Tuning a minibinder against hemerythrin

The target was a hemerythrin from Arcobacteraceae, a member of a family of helical iron-binding proteins. The site lay across neighbouring helices and their adjoining loops, where aromatic and aliphatic side chains sat beside a few charged ones.

Target sequence: MLINKELLPLVDMDFMNETHFEDVDLINELHQSIVTYEKDSSNENFEILKLQYKNWQNHTINHFKTEEDEMQKKGFFAYPFHKGEHDSNLYEIDTVWKNFEAKKDINELKNYIEKDLVDWLTNHILSMDTVTARFFKTGMSPCGMH

Starting binder, 66 residues: QSLLERFRELLEKFRKYAKNPRHEQIVEFMEDFLEDFENGDPSDEEEYEAEIKALERMFDEIIKED

The predicted pose of the binder on its target:
Amino acid sequence: MLINKELLPLVDMDFMNETHFEDVDLINELHQSIVTYEKDSSNENFEILKLQYKNWQNHTINHFKTEEDEMQKKGFFAYPFHKGEHDSNLYEIDTVWKNFEAKKDINELKNYIEKDLVDWLTNHILSMDTVTARFFKTGMSPCGMH
Amino acid sequence: QSLLERFRELLEKFRKYAKNPRHEQIVEFMEDFLEDFENGDPSDEEEYEAEIKALERMFDEIIKED
Repeated sequence: MLINKELLPLVDMDFMNETHFEDVDLINELHQSIVTYEKDSSNENFEILKLQYKNWQNHTINHFKTEEDEMQKKGFFAYPFHKGEHDSNLYEIDTVWKNFEAKKDINELKNYIEKDLVDWLTNHILSMDTVTARFFKTGMSPCGMH
Repeated sequence: QSLLERFRELLEKFRKYAKNPRHEQIVEFMEDFLEDFENGDPSDEEEYEAEIKALERMFDEIIKED
């Protein structure tokens, strides 16, 4: 198991923690598909890996959209910065798959998931998600609503 | 320099910079954060440090926009 949910940093909003746990479940399943493909590079295992990657990618898109919608609704002062981190990550997720689909370099994909993605997720939760969740909990008004 | 002193300096810099309602909202958020940090559990310090670094980045970007 690549990521232990019990060690995942929590933020002050339940809906964010719930989607983070769902992300971790999908990342762990994807990682298992990577390990399986590394051992046996059959067409069947490739299609399983592709399905798991696309499922995780689509969940991530929806996860980020839910957070971004709430940030806009509440007038979060750092919405552009948080969305920027989301957009950069989505671009990388898509690029990594396209490169793997073209080259079939399982070691590059495995390193991305095991190190680059895990590092990104941990840092994003501890910094941007934590600040954002704190803002959501305060109930601050958007600029100009007073 | 302690983490608390670092944050107080950041807050003071942003107070001096603040010039519109959006900036005043950020100041208010940072003041609420400071109160929580001062009263918080020392075991949460790593989380507070991550938030402070994020706020420092936001401040740097806000200045660049102007």

Every structure and binding outcome described here was computed, not measured.

The binder met the target with its second and third helices. From the second, F29 lay against the target's F77, V131, R134, F135 and M140, and D36 formed a salt bridge with R134. From the third, M58 sat among the target's F77, A78, F81, M128 and V131, while R57 paired with the target's E85. Each variant was compared with the reference, the best design up to that point. Mutations always refer to the binder.

With E61H, predicted engagement of the target waned. Glutamate and histidine at this third-helix position both rested on the target's F81, and the binder's R57 now touched that ring too. These contacts did not explain the decline.

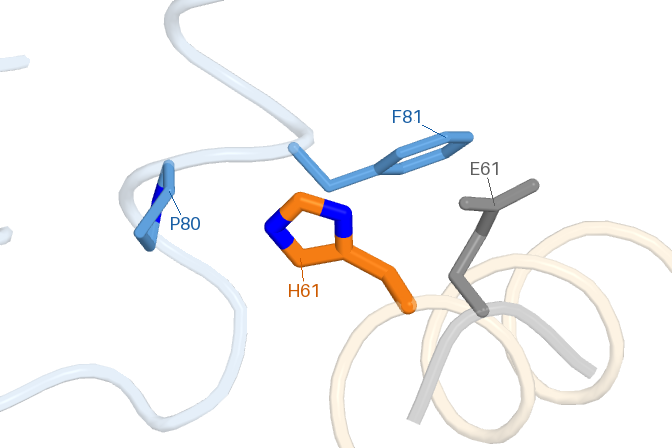
E61H beside the target's P80 and F81, with the old side chain in gray, the new one in orange and target residues in blue. Throughout, dashed lines are the polar contacts of just the one model drawn; only those that persist from model to model count as bonds in the text.

Combining M58W and I62Y left the reference a far better binder in the prediction. M58 had filled the hydrophobic patch between the target's F77 and M128, while I62 only grazed F81. With both enlarged, no reliable bound arrangement emerged. Crowding was plausible, but the pair could not show which mutation was responsible.

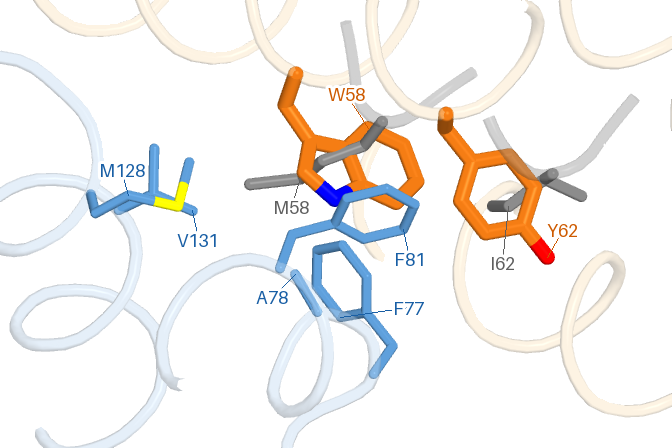
M58W and I62Y with the target's F77, A78, F81, M128 and V131.

F33D sharply lowered predicted affinity. On the second helix, F33 had lain against the target's R134. An aspartate might seem a natural partner for arginine, yet the complex could no longer be modelled with confidence. The ring probably offered a broad packing surface that a small charged group could not replace.

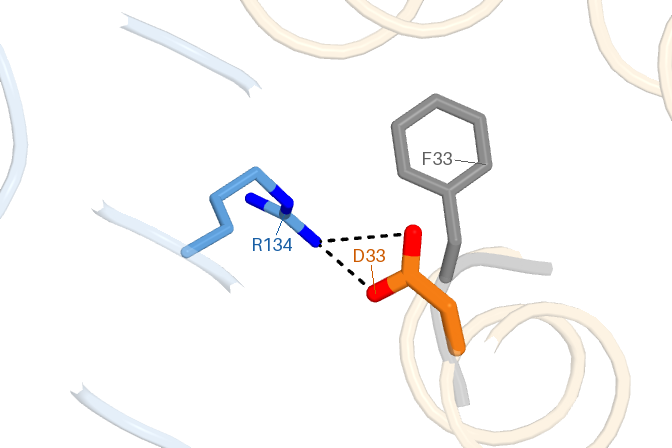
F33D next to the target's R134.

E51D was classed as strongly affinity-reducing in the model. From the third helix, E51 had packed against the target's T130 and V131 and formed a salt bridge with R134. Aspartate kept the charge but gave no dependable pose, which suggested that reach and nonpolar surface mattered here.

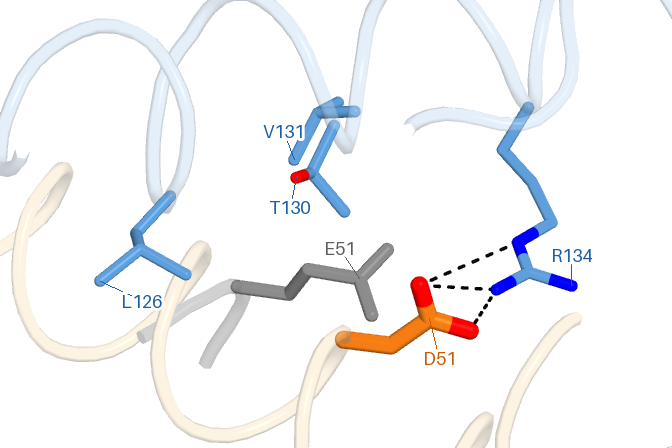
E51D with the target's L126, T130, V131 and R134.

With M58W alone, predicted engagement fell steeply. The methionine's contacts gave way to an uncertain placement of the whole binder, so tryptophan was enough to do this without I62Y. Its rigid double ring was probably too large for the space beside the target's F77 and F81.

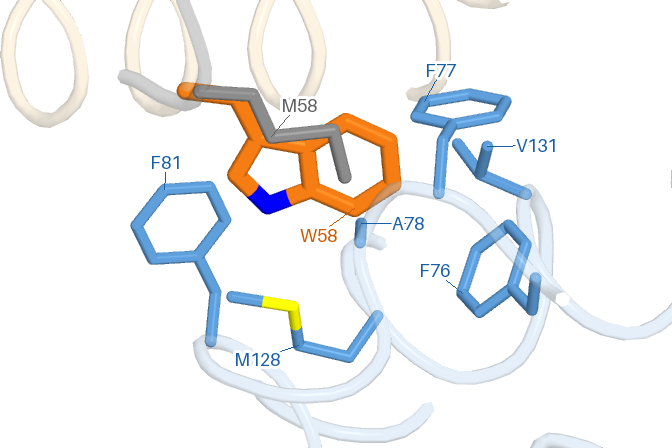
M58W among the target's F76, F77, A78, F81, M128 and V131.

Against E61D, the reference remained the better predicted binder. Aspartate still touched the target's F81, as glutamate and histidine had. Glutamate's longer, flexible chain may have lain along the ring better than either replacement, though the contacts did not establish this.

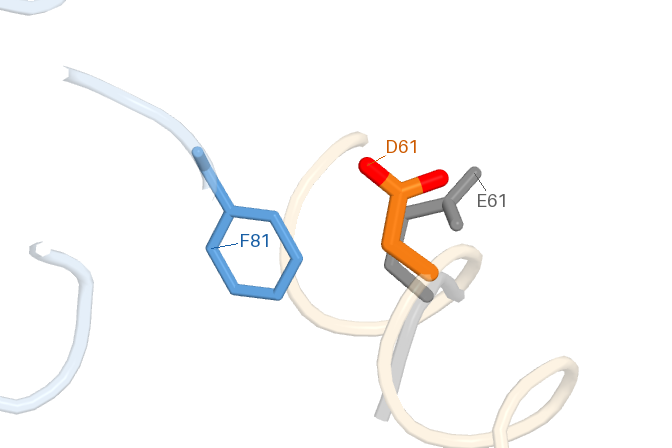
E61D beside the target's F81.

E51I kept predicted affinity about the same. Isoleucine gave up the salt bridge and the contact with the target's T130, but packed on V131 and R134, while the binder's E47 took over the pairing with R134. The binder's R22 and E46 picked up the target's P80 and L126 respectively, and F29 lost R134 and F135. Gains and losses appeared to cancel, and the mutation was not kept.

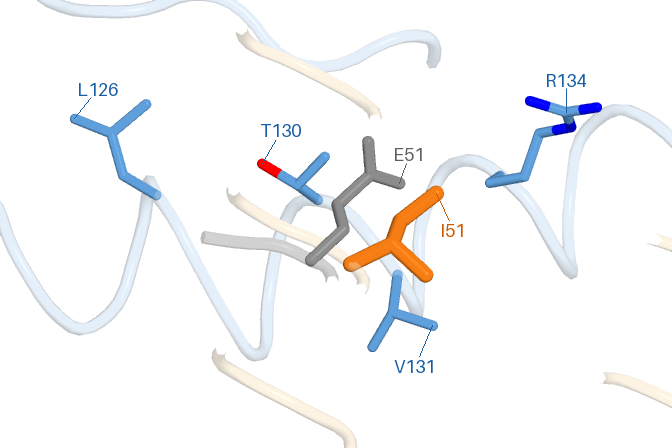
E51I with the target's L126, T130, V131 and R134.

M58I came out as affinity-enhancing in the prediction and became the reference. Isoleucine retained methionine's contacts with the target's F77, A78, F81 and M128, but not V131. Since it gained no partners, the benefit may have come from a compact, less flexible side chain fitting where tryptophan had not.

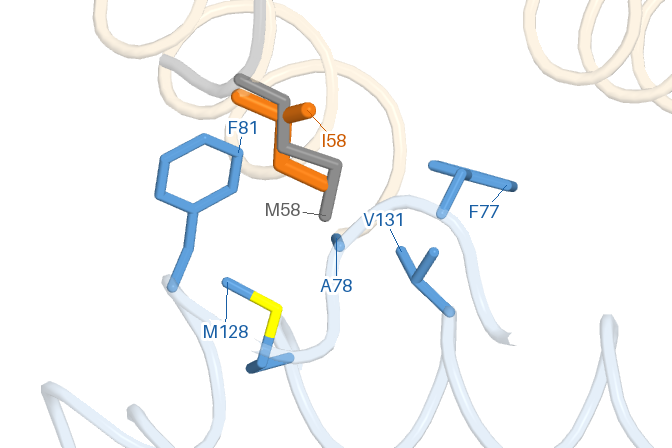
M58I among the target's F77, A78, F81, M128 and V131.

Modelled engagement weakened with Q25R. On the second helix, Q25 had hydrogen-bonded to the backbone of the target's S141. Arginine kept that bond, added another to the G75 backbone, and lay along M140, S141 and P142. The richer contacts gave no clear reason for the poorer result.

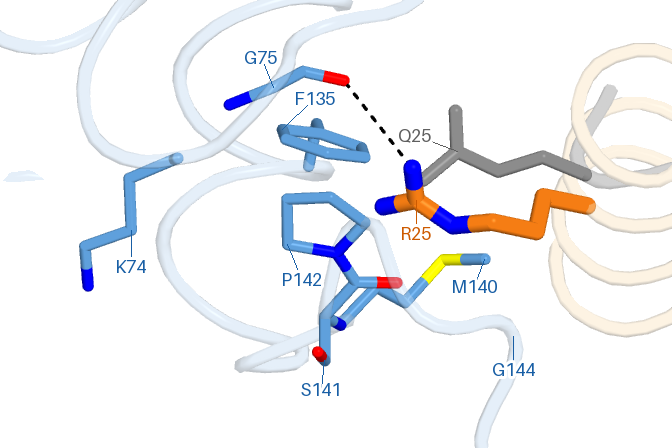
Q25R near the target's G75, M140, S141 and P142.

The variant carrying E28M and E51Q was predicted to bind far less well than the reference. On the second helix, position 28 moved from the target's M140 to M145. Q51 still packed on T130 and V131 but lost the salt bridge to R134, which gained a backbone hydrogen bond with the binder's D32. Unlike with E51I, no replacement salt bridge appeared. That may have hurt, but neither mutation was tested alone.

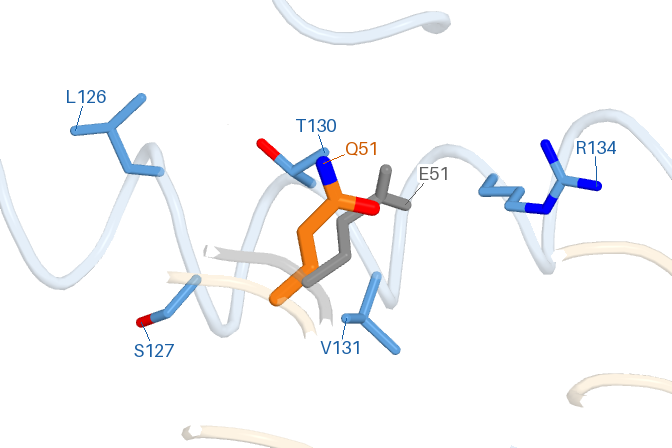
E51Q with the target's L126, S127, T130, V131 and R134.

Q25M left expected affinity essentially unchanged. Methionine exchanged the hydrogen bond to the target's S141 for packing against F77, F135, S141 and P142. The trade seemed even, and glutamine stayed.

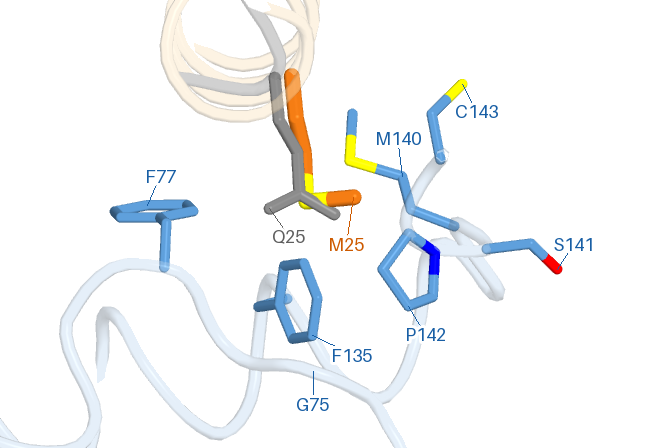
Q25M near the target's F77, F135, S141 and P142.

E28Q was roughly affinity-neutral in the model and was not carried forward. Glutamine rested on the target's M140 just as glutamate had, so the negative charge appeared to contribute little.

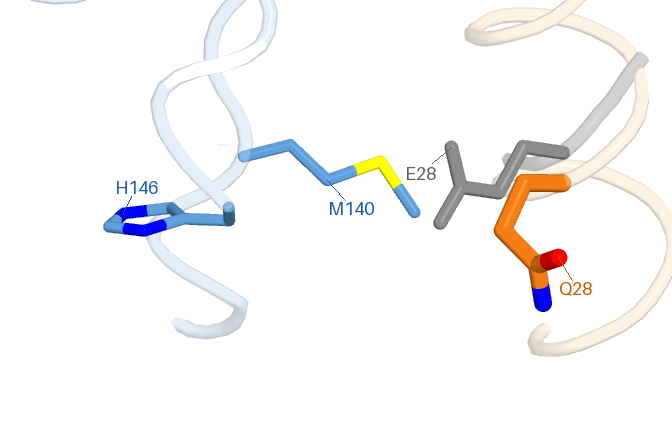
E28Q with the target's M140 and H146.

Predicted engagement dropped heavily with F29D. The phenylalanine had spanned the target's F77, V131, R134, F135 and M140. With aspartate the binder shifted, and D29 instead touched M145 and hydrogen-bonded to H146 at the end of the target chain. The binder's D36 and F33 lost R134, and Q25 lost its bond to S141. New contacts, including F33 with the target's C143 and A50 with T130, did not compensate. A charge was probably too costly to bury in the largely greasy patch that the ring had covered.

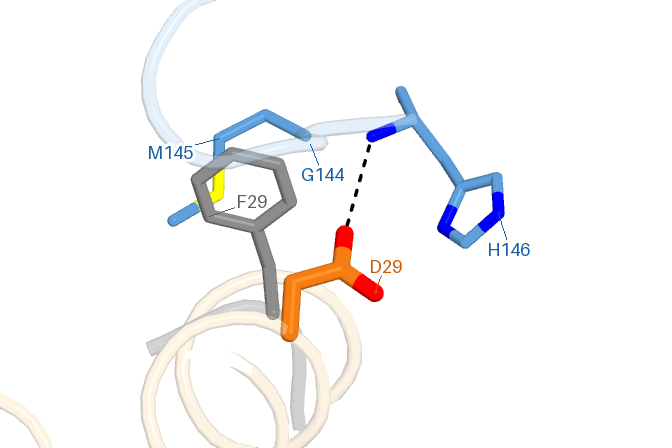
F29D with the target's G144, M145 and H146, showing the old binder laid onto the new pose.

The I26F variant outperformed the reference as a predicted binder and replaced it. Both side chains at this second-helix position packed on the target's F77, but phenylalanine offered ring-against-ring contact. The neighbouring Q25 also gained packing on F77 and hydrogen bonds to the backbones of the target's G75 and F77. Either effect could have contributed.

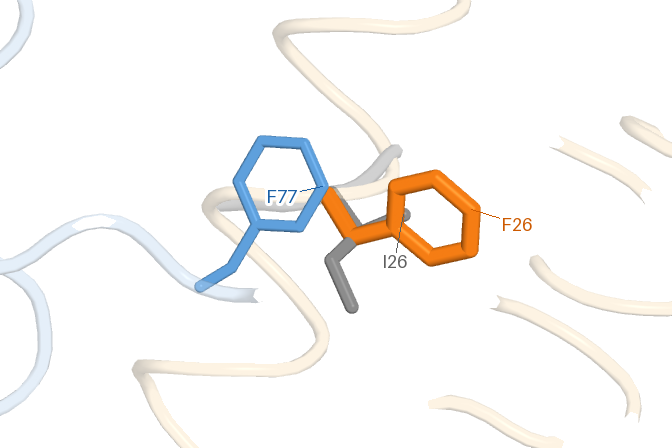
I26F against the target's F77.

E28V made little difference to computed affinity and was set aside. The short valine lost glutamate's touch on the target's M140 and found no stable partner. Together with E28Q, this suggested that the contact was dispensable.

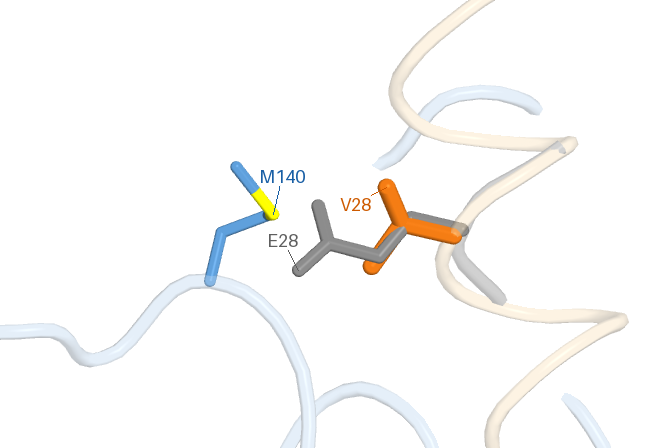
E28V near the target's M140.

A54T was predicted to enhance affinity and joined the reference. On the third helix, alanine had reached only the target's S127, whereas threonine also met M128 and V131. The binder's A50 lost its packing on L126 and E51 its packing on V131, but filling a small gap apparently outweighed both losses.

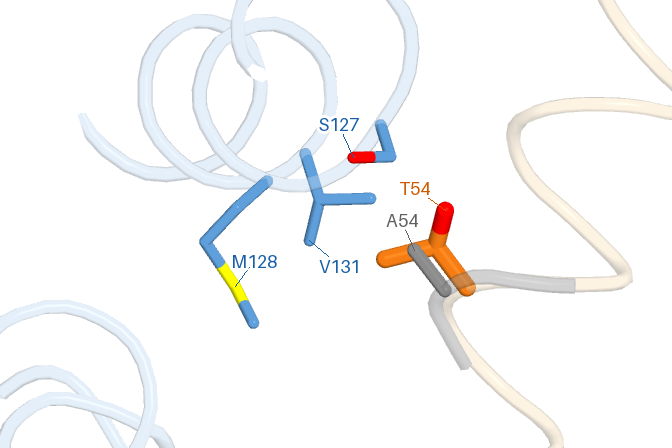
A54T with the target's S127, M128 and V131.

Modelled engagement strengthened with Q25R and A50I together, and both were kept. Arginine retained the hydrogen bond to the target's G75 backbone, gave up glutamine's contacts with F77 and F135, and packed on G75 and M140. On the third helix, A50 had hardly reached the target's L126, while the larger isoleucine lay against both L126 and S127. Q25R alone had hurt an earlier reference, which made A50I a tempting explanation. However, the background had changed and A50I was never tested alone, so the gain belonged to the pair.

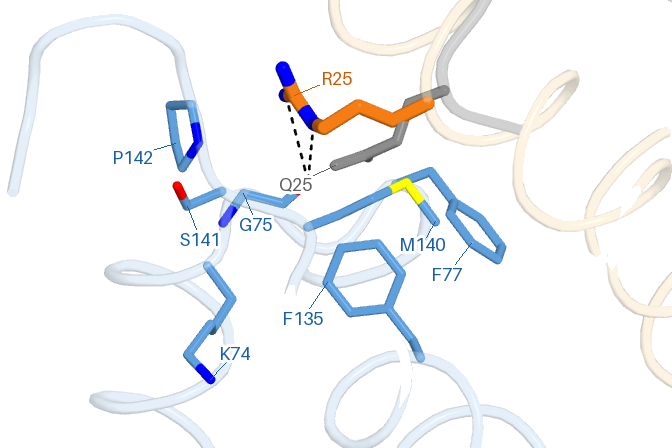
Q25R near the target's G75, F77, F135 and M140.

That variant was the best overall. It carried Q25R, I26F, A50I, A54T and M58I, had a confidently modelled interface, and was predicted to bind far better than the starting design.

Final binder: QSLLERFRELLEKFRKYAKNPRHERFVEFMEDFLEDFENGDPSDEEEYEIEIKTLERIFDEIIKED

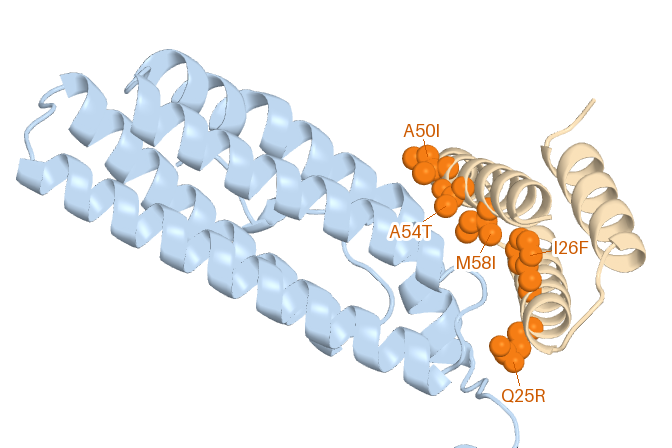
The whole final complex, with the target in pale blue, the binder in pale orange and the side chains that differ from the start as orange spheres.

The predictions favored a binder that closely covered the target's nonpolar surface around F77, F81, M128 and V131. On the binder's second helix, that meant phenylalanine at 26 against F77, at 29 across F77, V131 and F135, and at 33 against R134. On the third, it meant a compact hydrophobic residue at 58, threonine in place of alanine at 54, and glutamate at 61 along F81. Isoleucine at 50 and arginine at 25 were supported only as a pair.

The favored designs also kept the target's R134 paired with acidic side chains, from binder positions 36 and 51, although isoleucine at 51 was tolerated when E47 stepped in. Position 28 accepted glutamine or valine. The changes to avoid were tryptophan at 58, aspartate in place of the rings at 29 or 33, shortening either glutamate at 51 or 61 to aspartate, histidine at 61, and the combination of E28M with E51Q.